Edits to an antibody Fv against a Myxococcota peptidoglycan-binding protein

The starting design was a 225-residue antibody Fv set against the C-terminal end of a target sequence from a Myxococcota peptidoglycan-binding protein. All structures were predicted, and all binding changes were computed from them rather than measured.

Target sequence: MNSRSMLDALGYGTDRRELERFQRDYNRLPPKRLLPLTGRFDEATAQAIELAYESRELFKLARDGV

Starting design: VH: QVQLQQSGPELEKPGASVKISCKASGYTSTDAATNWVKQSHGKSLEWIGLILFESGFTSYNQKFRGKATLTVDKSSSTAYMDLLSLTSEDSAVYFCARIEFGPEPTVYWGSGTPVTVSS VL: DIELTQSPAIMSASPGEKVTMTCSASSSVNILHWYQQKSGTSPKRWIYDISNLESGVPGRFSGSGSGNSYSLTISSVEAEDDATYYCQQFDSLTVTFGSGTKVEIK

Numbering is sequential along each chain and follows no antibody scheme. Binder residues carry the prefix VH or VL, and unprefixed residues belong to the target.

On the target's last helix, VH L50, VH L52, VH F101 and VL F90 gathered around L61, while VH D31 formed a salt bridge with K60 and VH S55 hydrogen-bonded to E57. The tail beyond the helix, D64 to V66, lay between the two domains. CDR-H3 met D64, VH N35 and VL V95 rested against V66, and the framework residues VL Y35 and VL R45 bonded to the tail's backbone. To one side, CDR-L1 and CDR-L2 reached a patch made of R28, P30 and K32. This design was the first reference, and a candidate replaced the reference only by improving on it.

(1) The first candidate combined VL H33E, VL D49E and VL L93F, one edit in each light-chain CDR. VL H33 had grazed G65 and V66, VL D49 had formed a salt bridge with R28, and VL L93 had rested on L58. The modelled interface was essentially unchanged, and the edits were dropped. The phenylalanine reached L61 as well as L58, but neither glutamate found a steady partner, and the framework hydrogen bonds to the tail were lost. Gains and losses may have offset each other.

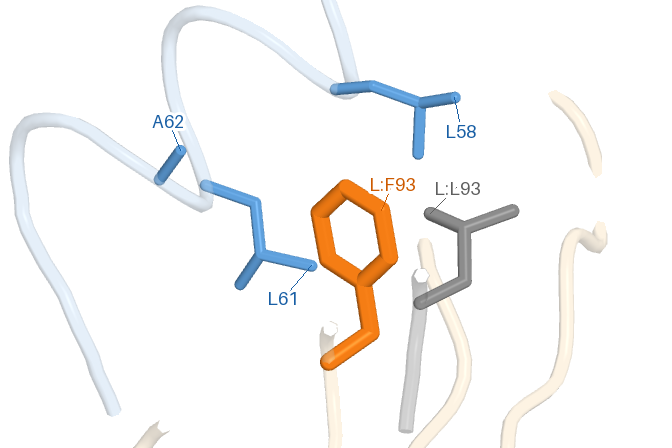
VL L93F beside target L58, L61 and A62, with the old side chain in gray, the new one in orange and target residues in blue. These views use one predicted model apiece and draw its polar contacts as dashes; the text follows the consensus of the predictions, so the two can differ.

(2) VH F57T replaced a CDR-H2 phenylalanine that had made no lasting contact with the target. The modelled interface improved, and this candidate became the reference. The threonine hydrogen-bonded to target E57, and the light chain's bonds to the tail backbone rearranged. The likely benefit was the exchange of an idle aromatic ring for a small hydroxyl-bearing side chain suited to the nearby carboxylate.

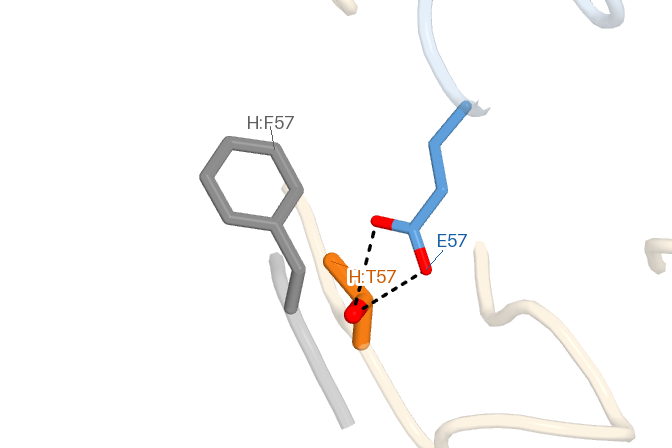
VH F57T beside target E57.

(3) VH F101Q altered the CDR-H3 residue that had lain across K60, L61 and D64. With this edit the modelled interface deteriorated, so the reference stood. In a shifted pose, the glutamine leaned on R63 and hydrogen-bonded to D64. CDR-H1 gained contacts with the tail, but VH G102 and VH P105 both let go of D64. The new contacts apparently did not make up for these losses and for the ring's cover over L61.

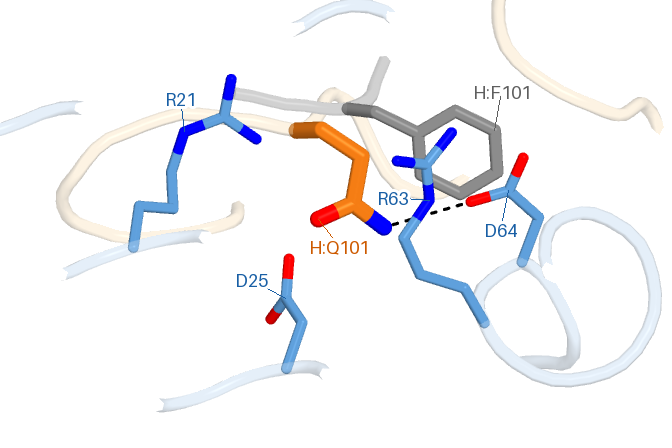
VH F101Q with target R21, D25, R63 and D64, the old binder superimposed on the new pose.

(4) VL D49Y placed a tyrosine in CDR-L2, where the aspartate of this reference only brushed R28. The modelled interface held level, and the edit was not adopted. The ring lay against R28 and L29, and the tyrosine hydrogen-bonded to the backbone of A62 and R63. The contacts did not explain why these additions brought no gain.

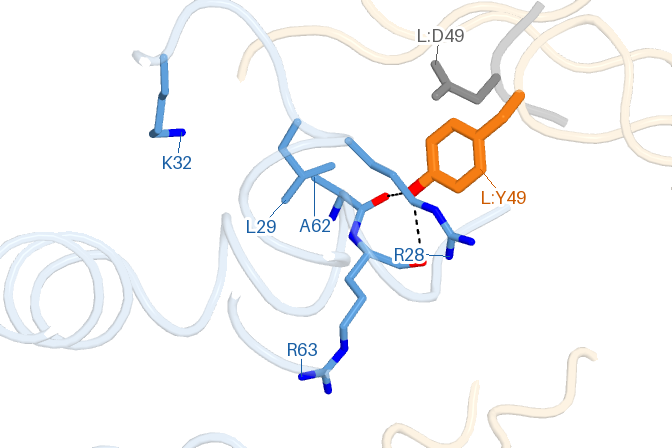
VL D49Y among target R28, L29, K32, A62 and R63.

(5) VH S55A, VH F101Q and VH G102Q were made together. VH S55 in CDR-H2 had hydrogen-bonded to E57, while in CDR-H3, VH F101 had covered K60, L61 and D64 and the backbone of VH G102 had bonded to D64. The combination improved the modelled interface, and all three edits were carried forward. The alanine sat against E57, and the pose shifted so that CDR-H3 met a region nearer the target's N-terminus. VH Q101 hydrogen-bonded to R21 and D64 and touched G11 and R63, while VH Q102 bonded to E18 and the backbone of G11. Glutamine amides both donate and accept hydrogen bonds, which plausibly suited this mixture of charges and exposed backbone. Because VH F101Q alone had been unfavorable, the gain appeared to require one or both of the accompanying edits.

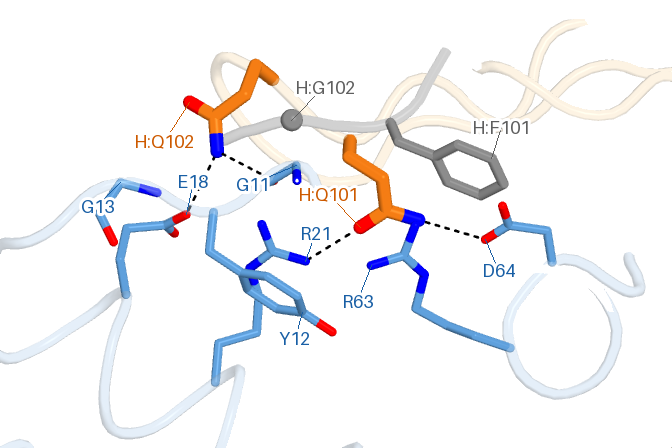
VH F101Q and VH G102Q with target G11, E18, R21, R63 and D64, the old binder superimposed on the new pose.

(6) This candidate carried VH S59R in CDR-H2, VL N30Y in CDR-L1 and VL S92G in CDR-L3. VH S59 had touched L61, VL N30 had hydrogen-bonded to K32 and the backbone of R28, and VL S92 had skimmed P30 and A62. The modelled interface neither improved nor deteriorated appreciably, and the reference was retained. The arginine still met L61 and the glycine remained peripheral. The tyrosine lay against K32 and bonded to R28 through its own backbone. Each position kept broadly the same partners, which probably accounted for the tolerance.

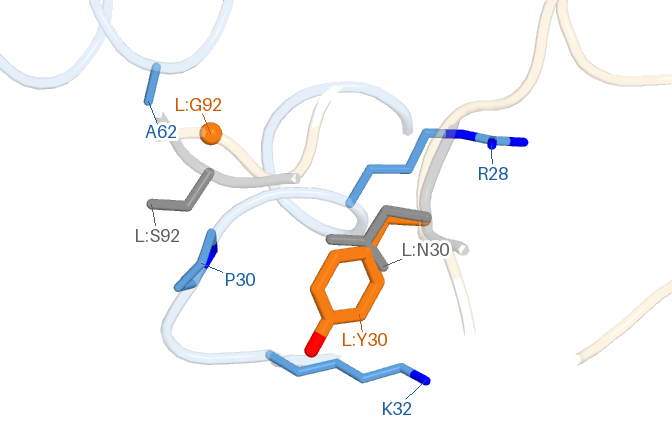
VL N30Y and VL S92G near target R28, P30, K32 and A62.

(7) VL D49Y was tried on the current reference, in which the aspartate formed a salt bridge with R28. The modelled interface improved, making this candidate the reference. The tyrosine both lay against R28 and hydrogen-bonded to it, and VL S92 gained a bond to the backbone of A62, although VL L93 left L61 and A62. An aromatic ring offers arginine a broad surface, which may have outweighed the lost charge pair. The contrast with candidate 4 suggested that the benefit depended on the pose adopted in candidate 5.

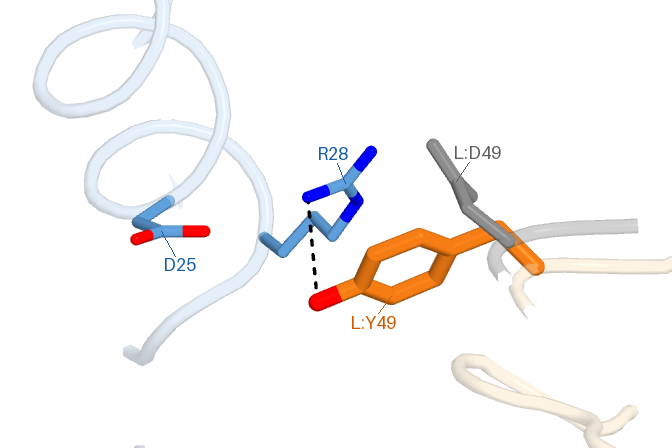
VL D49Y beside target D25 and R28.

(8) VH L52N in CDR-H2 was combined with VH Q101A and VH V107M in CDR-H3. VH L52 had spanned E57, K60 and L61, VH Q101 had bonded to R21 and D64, and VH V107 had only just reached V66. The modelled interface deteriorated sharply, and the candidate was discarded. The methionine settled against V66, but neither the asparagine nor the alanine held any contact. The pose moved, with VH D31 trading K60 for R21. Losing the leucine's nonpolar surface, the glutamine's hydrogen bonds or both was the likely cause.

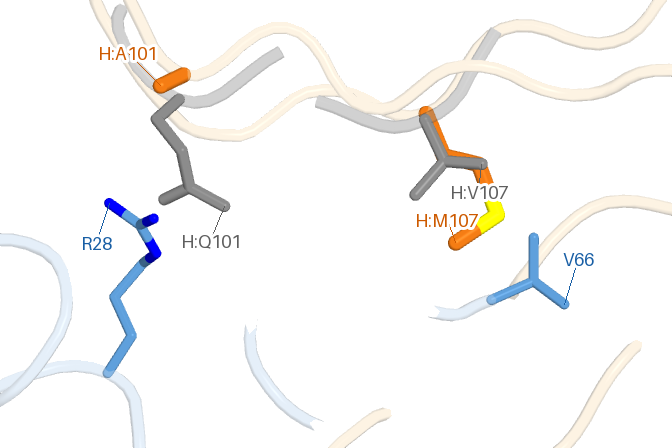
VH Q101A and VH V107M with target R28 and V66, the old binder superimposed on the new pose.

(9) VH A55S restored the original serine where the alanine had sat against E57. The reversal made the modelled interface deteriorate, so alanine stayed. The serine regained its hydrogen bond to E57, but across the site VL N30 lost its bonds to R28 and K32, and VL S92 its bond to A62. Satisfying the hydroxyl may have compromised the light chain's fit. This single edit also implied that VH S55A had contributed to the gain in candidate 5.

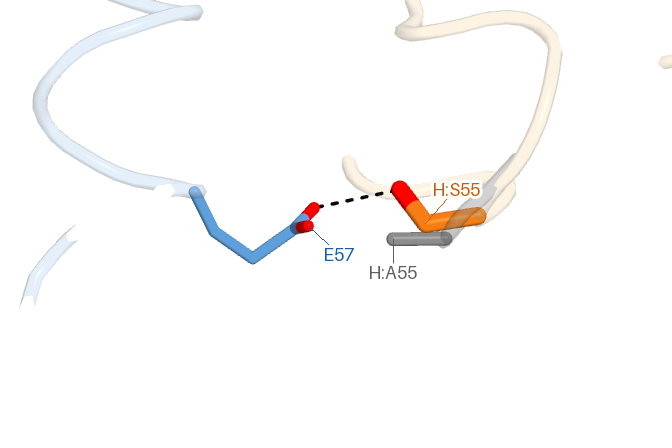
VH A55S beside target E57.

(10) VH N35L, VH T57N and VH Q102H changed one residue in each heavy-chain CDR. VH N35 had hydrogen-bonded to the backbone of D64 and V66, VH T57 to E57, and VH Q102 to E18 and the backbone of G11. A large deterioration of the modelled interface followed, and the reference stood. The candidate could not be placed reliably on the target, so no new contacts could be read. A leucine side chain cannot hydrogen-bond to the tail, which made it a plausible cause, but the three effects could not be separated.

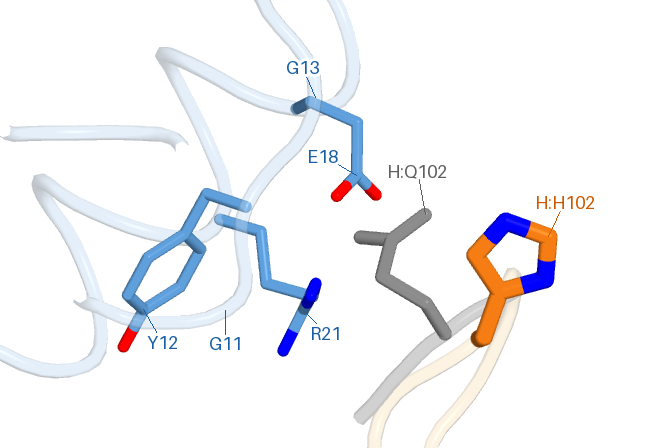
VH Q102H with target G11, Y12, G13, E18 and R21, the candidate superimposed on the reference's pose.

(11) VL S92L enlarged a CDR-L3 serine that had touched P30 and A62 and bonded to the latter's backbone. The modelled interface stayed much the same, and the serine was kept. The leucine found no stable partner, but neighboring VL L93 picked up L58 and L61, and VH D31 gained a salt bridge with R63. These contacts may have compensated for those of the serine.

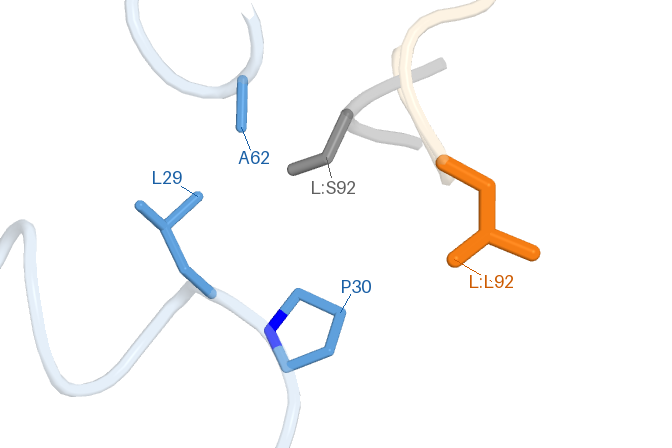
VL S92L near target L29, P30 and A62.

(12) The next candidate joined VH L52Q, VH I99N and VL N30M. VH L52 had lain along E57, K60 and L61, VH I99 in CDR-H3 had supported D64 and V66, and VL N30 had bonded to R28 and K32. The modelled interface deteriorated markedly, and none of the edits was kept. In an altered pose, VH Q52 bonded to D64, VH N99 bonded to the backbone of R63 and G65, and VL M30 met L58. Meanwhile VH D31, VH L50 and VH A55 lost their partners on the last helix. The new hydrogen bonds seemed a poor exchange for that fit, although no single edit could be blamed.

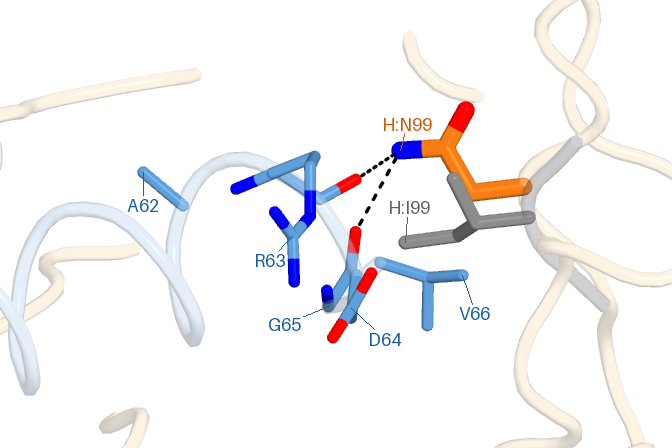
VH I99N with target A62 to V66, the old binder superimposed on the new pose.

(13) VH D31N, VL N30L and VL V95I came together. VH D31 in CDR-H1 had paired with K60, VL N30 had bonded to R28 and K32, and VL V95 in CDR-L3 had rested on G65 and V66. The reference remained, as the modelled interface deteriorated severely. VH N31 merely grazed R21, VL L30 lay against L58, and VL I95 kept only G65. Removing the charge opposite K60 and the amide opposite K32 could each have contributed.

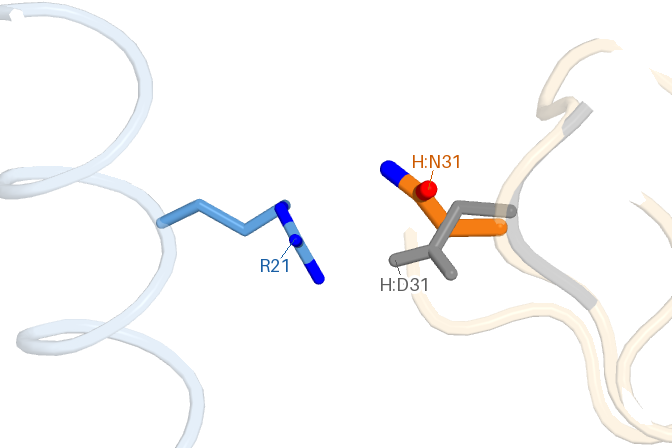
VH D31N with target R21, the old binder superimposed on the new pose.

(14) VL N30S shortened the CDR-L1 residue that had hydrogen-bonded to K32 and the backbone of R28. The modelled interface deteriorated greatly, and asparagine was retained. The serine scarcely reached K32, and the effect spread to the heavy chain, where VH Q101 and VH Q102 no longer rested on G11 and VH T57 left L61. Serine was probably too short to engage both partners. Of the replacements tried here, only tyrosine had kept both R28 and K32, and only its candidate had held level, though with other edits and an earlier reference.

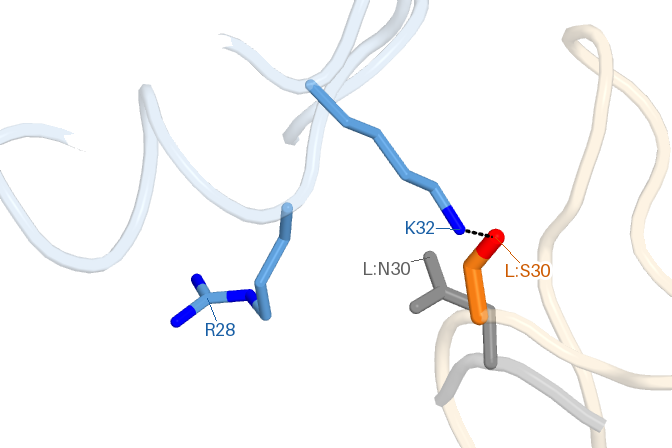
VL N30S beside target R28 and K32.

(15) VH P105H replaced a CDR-H3 proline that had rested against R21. The modelled interface deteriorated steeply, and the edit was rejected. The histidine made only glancing contact with R21 and R63, VH E104 came against R21, and VL I31 left R28. These modest changes did not fully explain so large an effect. Proline restricts the backbone and may have held the loop in a favorable shape.

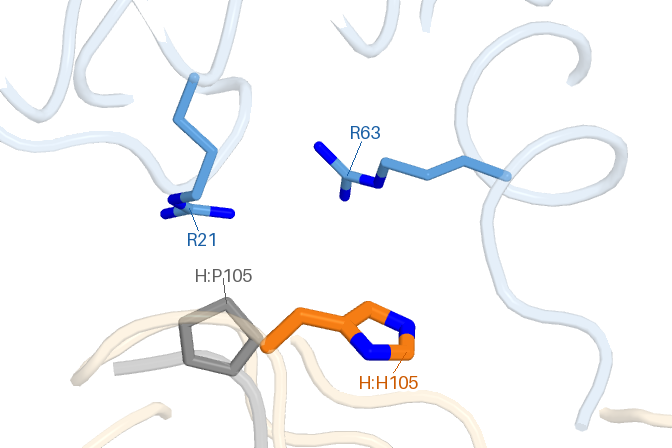
VH P105H beside target R21 and R63.

The best design overall was candidate 7, which carried VH S55A, VH F57T, VH F101Q, VH G102Q and VL D49Y. Its modelled interface was greatly improved over the start and was predicted with confidence.

Final design: VH: QVQLQQSGPELEKPGASVKISCKASGYTSTDAATNWVKQSHGKSLEWIGLILFEAGTTSYNQKFRGKATLTVDKSSSTAYMDLLSLTSEDSAVYFCARIEQQPEPTVYWGSGTPVTVSS VL: DIELTQSPAIMSASPGEKVTMTCSASSSVNILHWYQQKSGTSPKRWIYYISNLESGVPGRFSGSGSGNSYSLTISSVEAEDDATYYCQQFDSLTVTFGSGTKVEIK

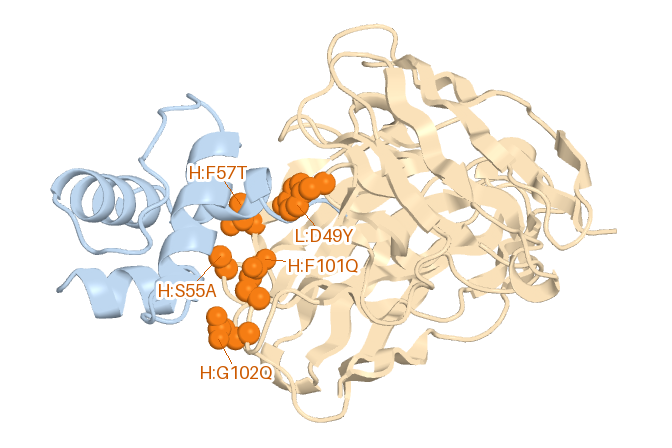
The whole final complex, with the target in pale blue, the binder in pale orange and the side chains that differ from the start as orange spheres.

Along the target's last helix, the predictions favored nonpolar cover for L61 from VH L50 and VH L52, an acidic VH D31 opposite K60, and the small side chains of VH A55 and VH T57 beside E57. At the tail, they favored backbone hydrogen bonds from VH N35 and VL Y35, with VH I99 and VL V95 supplying nonpolar surface. Among these positions, only VH 55 and VH 57 were tested singly, so the other preferences rested on contacts or combined edits.

In CDR-H3, the predictions favored VH Q101 and VH Q102 together, reaching G11, E18, R21 and D64, with proline kept at VH 105. At the R28 and K32 patch, they favored a residue at VL 30 able to engage both, as asparagine did, and tyrosine at VL 49 once the pose had shifted. They disfavored serine at VL 30 or VH 55, histidine at VH 105, and VH F101Q without its accompanying edits. They also weighed against combinations that made VH L52 polar or removed the amide of VH N35 or the charge of VH D31. An added hydrogen bond was not enough for a predicted gain when the fit elsewhere suffered.